# Mutating a minibinder against a putative thioesterase

The target is a putative thioesterase domain-containing protein from Pseudomonadota.

Target sequence: MTPLDLEAYLHAHIPLSAAMQVQVEEMTEEHVRLSAPLAPNINHRETVFGGSASALSILTAWSLLHVRLSSAGVSAHLVIQSNRMEYLKPVACAFSARSTLADIGQWPGFLRMFHRRGKARIVVAAELLDDGVLAGRFEGEFVALANVES

Starting minibinder sequence: DNEETFREDLYALIEDLYKEPELDEDEAKKDIVLIANEYVDDGEDAEELLADKMSEILSELKNMKKSKDKSNIKYVVNMVVDAVQ

Co-folded model of the target and the binder:
């Protein structure tokens, strides 16, 4: 899977990501960084709308799990169960969000639990960036569910 | 598969069950037995080893959910590990 494959996947399956004009900037098993321009994500004060900031953070965290599961040959339905977003400073330009697993050591157990029960939880962290400078912090708990219910 | 991995997997399960809106005791029992059977010695049956303790284990999980206090997850994990050793 290439960055363009991931971008097309997001736009096709999550139409809001197309409306936000989300682009994939970096894509590895360790992190994913997504970006978006200001214009479609602007608020009434001419900064990044907080909803777009948290949506981009959710998307980059979701994308990291999608990339890792794809690399492991695992087919799963991913949903976010809970999240928290801290807005540290306003952003008045194009912005990005970069994800990483909150604790990489939890990945083997996450896969074992998914294979056993068809359901597993894992926490993903992300940073909202203004030209590489920290503007917000995100943490989300995701649930992976087996695609076939039996 | 070592005891540390067994404890990790049990902790993850008990935490998941704690977070579920409802406790399905039959499903919880099956999940605990499933994990424990991967750890017990060849020829042992985790369901049999847990039989005398399963009611107490489920009661503690129910109490944690009712009180919304997950501080006893390690205690429940220890109850399972101790029962199958």
């Amino acid at each position: 899977m290439t960055p363009l494959d991931l971008e097309a996947y997001l736009h096709a399956h999550i139409p809001l990501s197309a409306a936000m004009q989300v682009q994939v900037e970096e894509m590895t098993e360790e992190h994913v960084r997504l970006s978006a321009p200001l214009a479609p994500n602007i608020n009434h004060r001419e900064t990044v709308f907080g909803g777009s900031a948290s949506a981009l953070s959710i998307l980059t965290a979701w994308s990291l799990l999608h990339v890792r599961l794809s690399s492991a040959g695992v087919s799963a339905h991913l949903v976010i169960q809970s999240n928290r977003m801290e807005y540290l400073k306003p952003v008045a330009c194009a912005f990005s969000a970069r994800s990483t697993l909150a604790d990489i050591g939890q990945w083997p157990g996450f896969l074992r639990m998914f294979h056993r029960r068809g359901k597993a939880r894992i926490v993903v962290a992300a940073e909202l960036l203004d030209d590489g400078v920290l503007a917000g912090r995100f943490e989300g708990e995701f649930v992976a569910l087996a695609n076939v219910e039996s | 598969d070592n005891e540390e991995t067994f404890r990790e997997d049990l902790y993850a399960l008990i935490e998941d069950l704690y977070k579920e809106p409802e406790l399905d005791e039959d499903e919880a029992k099956k999940d605990i037995v499933l994990i424990a059977n991967e750890y017990v010695d060849d020829g042992e049956d985790a369901e049999e080893l847990l039989a005398d303790k399963m009611s107490e284990i489920l009661s503690e999980l129910k109490n944690m959910k009712k009180s919304k206090d997950k501080s006893n997850i390690k205690y429940v994990v220890n109850m399972v590990v101790d029962a199958v050793q």

All structures and effects on binding described here are computed predictions, not measurements.

## Round 1: P21G

Pro21 lies in a binder loop and has no lasting contact with the target. P21G yields a binder predicted to grip the target about as firmly as the starting design, which remains the running best. Gly21 also stays clear of the target, suggesting that the rigid proline contributes little to the interface.

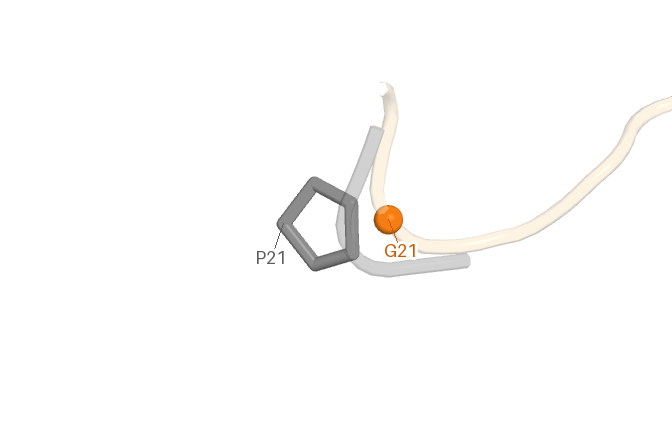
P21G, with the old side chain in gray and the new in orange; target residues, blue in the close-ups, are too distant to appear here. Dashes in these pictures mark polar contacts in a single prediction; the discussion ignores those that don't recur across predictions.

## Round 2: L13F and E20Y

Leu13, in the binder's first helix, rests against target Arg117, while Glu20, in the loop, forms a salt bridge with target Lys119. The prediction for L13F with E20Y is a far worse binder, and the pair is dropped. The variant cannot be placed reliably on the target. Phenylalanine may crowd the interface and tyrosine removes a complementary charge, but their effects cannot be separated.

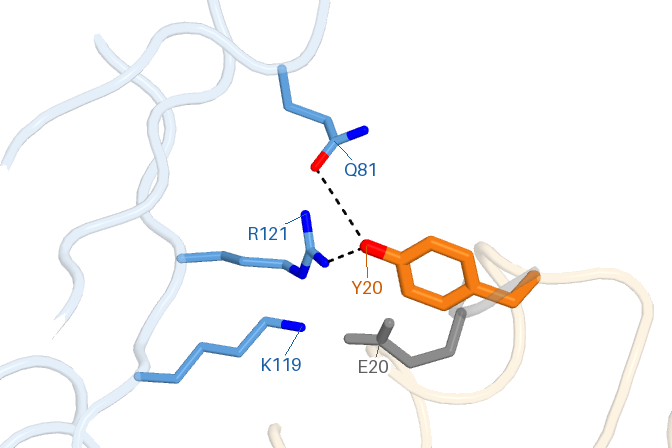
E20Y, shown with target Gln81, Lys119 and Arg121.

## Round 3: D16L and I35L

Binder Asp16, in the first helix, forms salt bridges with target Arg117 and Arg121 and lies against the latter; Ile35, in the second helix, touches target Met113. Modelled in complex, the D16L/I35L variant is seemingly a weaker binder and is not kept.

Leu16 meets target Arg117 and Lys119, and Leu35 meets Arg116. Binder Lys19 gains contact with target Arg121, but Asp9 and Leu13 lose their packing against target Arg116 and Arg117, respectively. Removing an acid from among basic side chains is a plausible cause, although I35L may contribute.

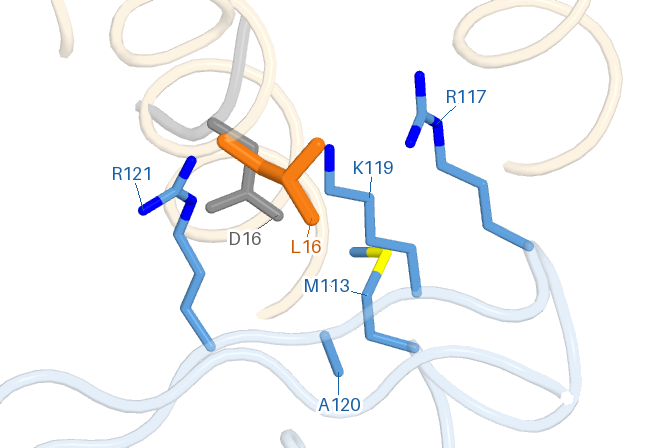
D16L among target Met113, Arg117, Lys119 and Arg121.

## Round 4: E20Q and E38Y

Binder Glu20 pairs with target Lys119, and Glu38, in the second helix, lies along target Arg116 in a salt bridge. E20Q with E38Y yields a binder expected to grip far less firmly than the running best, so neither is retained. No dependable binding arrangement emerges. Both mutations remove a negative charge, which probably reduces attraction to this basic surface.

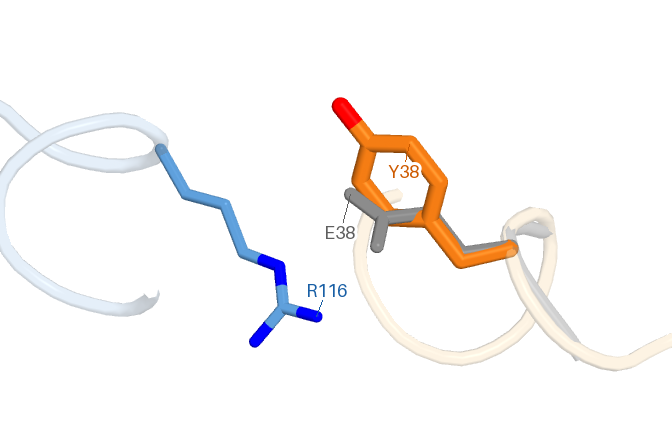
E38Y beside target Arg116, with the variant superimposed on the earlier design's pose.

## Round 5: D16E and D31A

Binder Asp16 bridges target Arg117 and Arg121, while Asp31, in the second helix, engages Arg117 through both packing and charge. D16E with D31A: a far worse binder by prediction, leaving the running best unchanged. The variant's position on the target is uncertain. Alanine cannot form a salt bridge, and the longer glutamate may misplace its charge; either could be responsible.

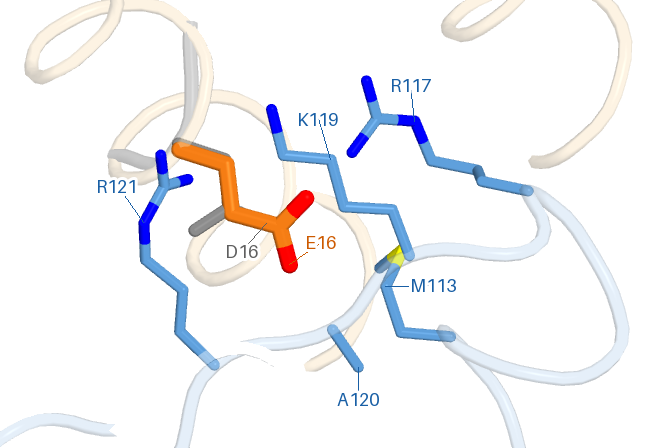
D16E overlaid on the earlier design's pose, with target Met113, Arg117, Lys119 and Arg121.

## Round 6: D31E and E38K

On the binder's second helix, Asp31 and Glu38 pair with target Arg117 and Arg116, respectively. The modelled D31E/E38K variant appears to be a much weaker binder and is discarded. Its complex is too uncertain for contacts to be read. Lys38 would bring a positive charge toward target Arg116, making repulsion a reasonable explanation, but lengthening the acid at position 31 may also be costly.

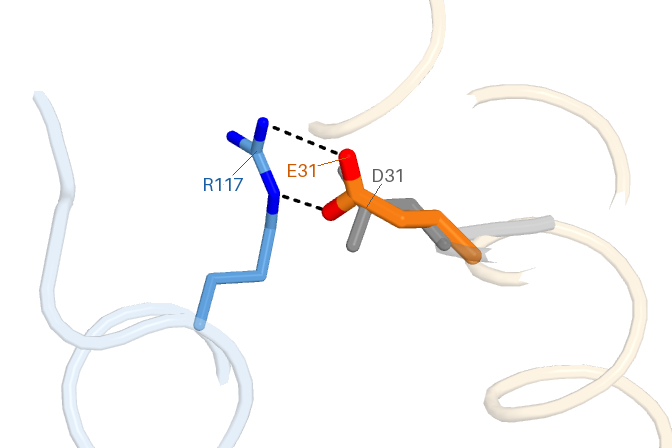
D31E next to target Arg117.

## Round 7: E8K and L13N

In the binder's first helix, Glu8 forms a salt bridge with target Arg112 and Leu13 leans on target Arg117. E8K with L13N yields a binder predicted to hold the target far less firmly, and the starting design stands. The variant finds no well-defined place on the target. Charge reversal near Arg112, loss of the leucine's nonpolar surface, or both could account for this.

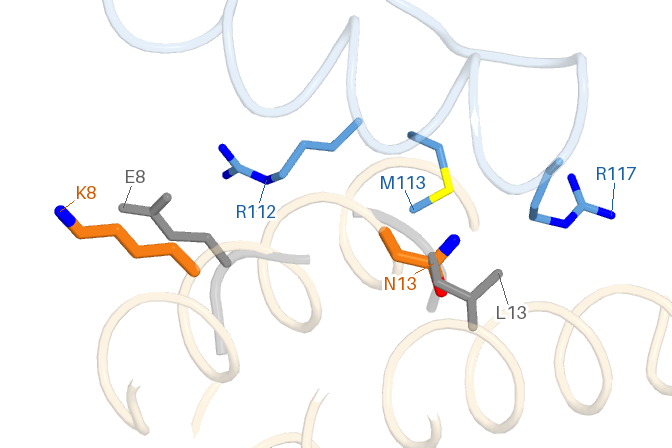
L13N and E8K with target Arg112, Met113 and Arg117.

## Round 8: L34Y and E38L

Binder Leu34 and Glu38 both lie against target Arg116, the glutamate also pairing with its charge. For L34Y with E38L, the computed result is a worse binder, which is set aside.

The binder docks differently. Tyr34 contacts target Gln106, Gly109, Phe110 and Met113 and hydrogen-bonds to the backbone of Arg121, while Leu38 rests against that same arginine. These contacts apparently do not compensate for giving up the original arrangement.

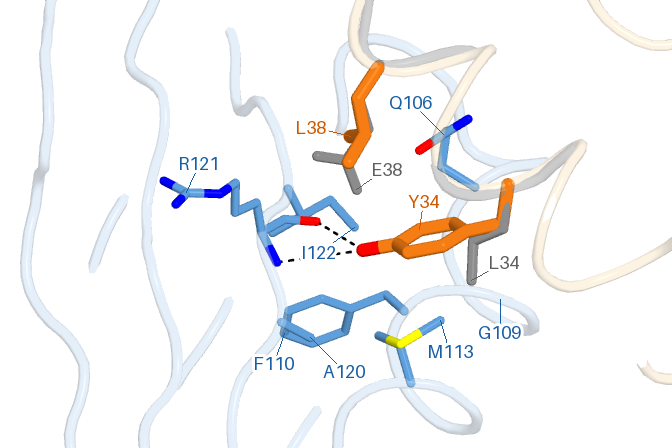
L34Y and E38L near target Gln106, Gly109, Phe110, Met113 and Arg121, with the old binder superimposed on the new pose.

## Round 9: E15Y

Glu15, in the binder's first helix, has no consistent partner on the target. Modelled in complex, the E15Y variant is seemingly a stronger binder, and it becomes the running best.

Tyr15 packs against target Arg121 and Glu141 and hydrogen-bonds to Glu141; binder Ala12 also comes to touch target Met113. Tyrosine probably suits this site because its ring offers the arginine a flat surface, while its hydroxyl can bond to an acid that glutamate would repel.

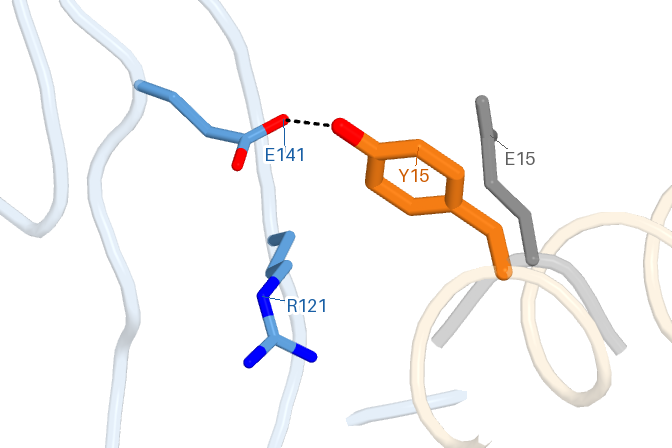
E15Y with target Arg121 and Glu141.

## Round 10: T5R and A12K

Early in the binder's first helix, Thr5 grazes target Arg112 and Ala12 sits against target Met113. T5R with A12K yields a binder with a weaker predicted grip than the running best, and both are dropped.

Arg5 presses close to the like-charged target Arg112. Lys12 hydrogen-bonds to target Gln106 and touches Gly109 and Met113, and binder Glu20 gains a salt bridge to target Arg117. However, binder Tyr15, Leu34 and Ile35 lose their packing with target Arg121, Arg116 and Met113, respectively. Repulsion at position 5 or bulk at position 12 may loosen the wider interface.

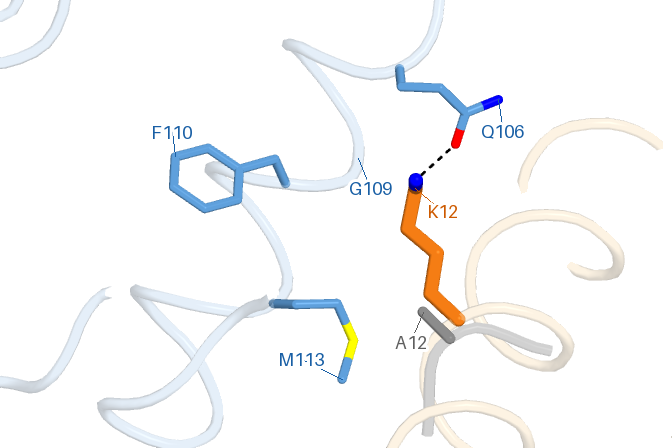
A12K with target Gln106, Gly109, Phe110 and Met113.

## Round 11: D9E and D31E

Binder Asp9, in the first helix, forms salt bridges with target Arg112 and Arg116, and Asp31 pairs with target Arg117. The prediction for D9E with D31E is a far worse binder, so the running best stays. No trustworthy complex is obtained even though the charges are preserved, which suggests that side-chain length matters. D31E also features in the large decline of round 6, making it a suspect, though neither round isolates it.

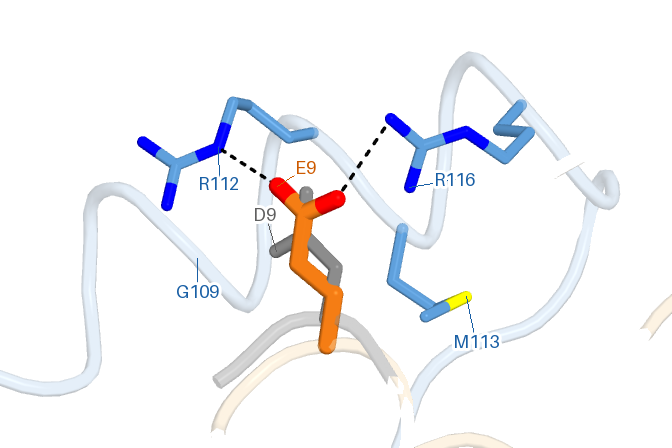
D9E with target Gly109, Arg112, Met113 and Arg116.

## Round 12: K19Y

Lys19, at the end of the binder's first helix, lies against target Arg121 and forms a salt bridge with Glu141. The modelled K19Y variant appears to bind more weakly and is not carried forward. Tyr19 keeps the contact with target Arg121 but loses the salt bridge. That loss, an awkward fit of the rigid ring, or both may explain the decline.

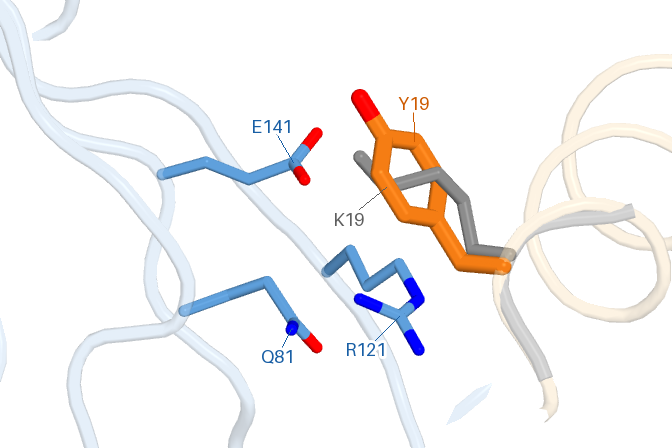
K19Y with target Gln81, Arg121 and Glu141.

## Round 13: E20D

In the running best, loop residue Glu20 pairs with target Lys119 and Arg121. E20D yields a binder expected to grip about as firmly, and glutamate is retained. Asp20 preserves these salt bridges; binder Asp16 gains a backbone hydrogen bond with target Arg121, while Leu34 loses contact with target Arg116. The loop seems able to accommodate either length of acid.

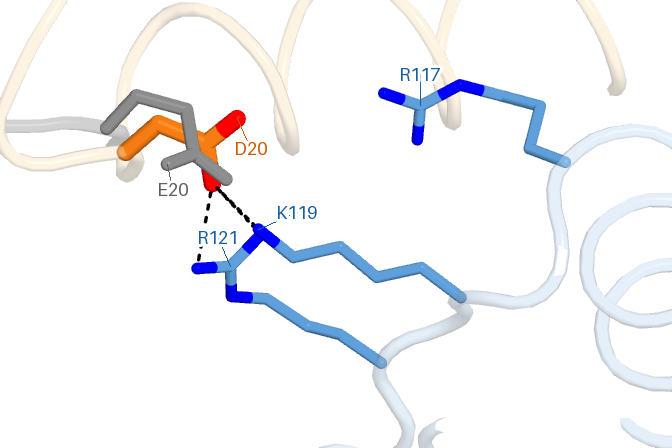
E20D with target Arg117, Lys119 and Arg121.

## Round 14: E8A and K19L

Binder Glu8 pairs with target Arg112, while Lys19 pairs with target Glu141 and touches Arg121. E8A with K19L: essentially no change in predicted binding, and neither is adopted.

Ala8 has no stable contact, and Leu19 keeps only the packing against target Arg121. Binder Asp16 gains a salt bridge to target Lys119, and Ala12 parts from target Met113. The salt bridges at positions 8 and 19 thus seem dispensable, unless compensation hides their loss, so ring shape may have mattered more than lost charge in round 12.

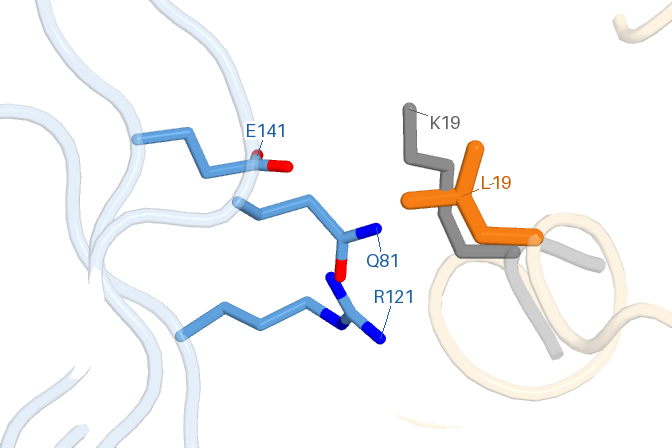
K19L with target Gln81, Arg121 and Glu141.

## Round 15: L17Y and G43E

Leu17, in the binder's first helix, only brushes target Arg117, and loop residue Gly43 has no regular contact. Modelled with the target, the L17Y/G43E variant is seemingly a stronger binder, and both mutations join E15Y in the running best. Tyr17 still only skims Arg117, and Glu43 finds no partner. The contacts do not explain the gain, and neither mutation can be credited alone.

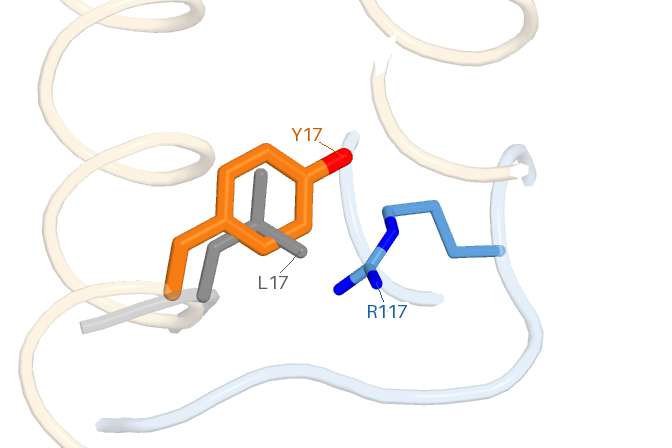
L17Y near target Arg117.

## Round 16: I14A and K19R

Ile14, in the binder's first helix, makes no sustained contact, while Lys19 forms its salt bridge with target Glu141. I14A with K19R yields a binder predicted to grip more firmly than the running best, and both are kept.

Arg19 maintains the salt bridge, packs against target Gln81 and Arg121, makes a backbone hydrogen bond with Gln81 and hydrogen-bonds to target Ser82. Binder Glu20 gains a salt bridge to target Arg117. Arginine's reach and hydrogen-bonding capacity plausibly outweigh the nearby like charge of Arg121. Ala14 stays off the target, but an indirect contribution cannot be excluded.

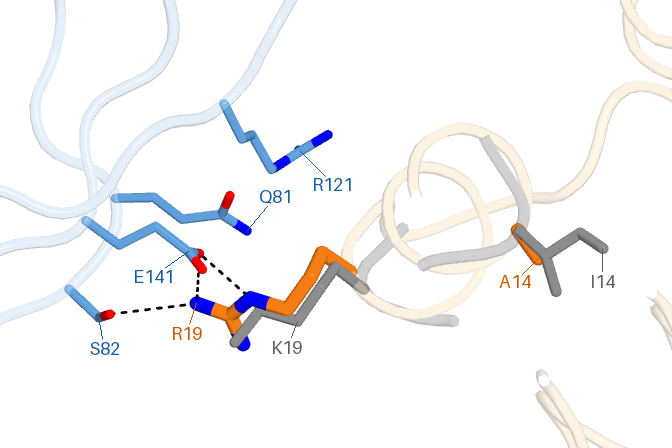
K19R and I14A, shown with target Gln81, Ser82, Arg121 and Glu141.

## The final design and the target's preferences

The best design overall comes from round 16 and carries I14A, E15Y, L17Y, K19R and G43E. It is predicted to bind far better than the starting design, and its interface is modelled with confidence.

Final sequence: DNEETFREDLYALAYDYYREPELDEDEAKKDIVLIANEYVDDEEDAEELLADKMSEILSELKNMKKSKDKSNIKYVVNMVVDAVQ

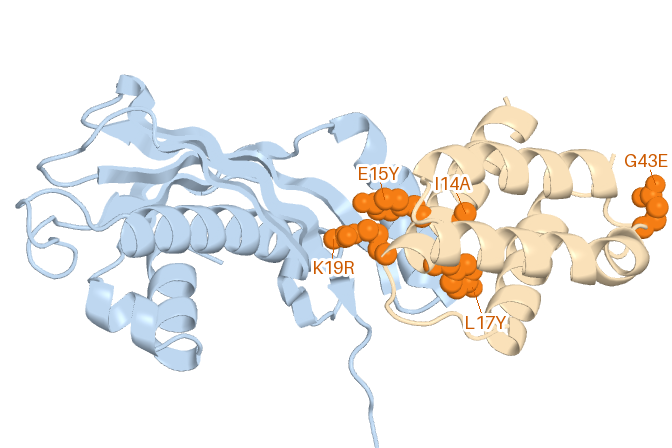
The final complex, with the target in pale blue, the binder in pale orange and side chains that differ from the start as orange spheres.

The predictions favor an acidic binder face opposite the target's Arg112, Arg116, Arg117, Lys119 and Arg121. Binder Asp9, Asp16, Glu20, Asp31 and Glu38 supply the central salt bridges, supported by Glu27 and the apparently less essential Glu8. Position 20 accepts either acid, whereas aspartate is the safer choice at 9, 16 and 31. Among these charges, the nonpolar Ala12, Leu13, Leu34 and Ile35 cover target Met113, Arg116 and Arg117, and binder Tyr39 hydrogen-bonds to Arg116.

Near target Arg121 and Glu141, the predictions favor side chains that both pack and hydrogen-bond: tyrosine at binder position 15, the only gain traced to a single mutation, and arginine at 19, tested together with Ala14. Tyr17 and Glu43 are favored as a pair, for no evident structural reason.

The predictions argue against tyrosine at position 19. On the less direct evidence of paired mutations, they also discourage neutralizing the central acids, placing positive charges opposite target Arg112 or Arg116, and adding bulk at binder positions 12, 13 and 34.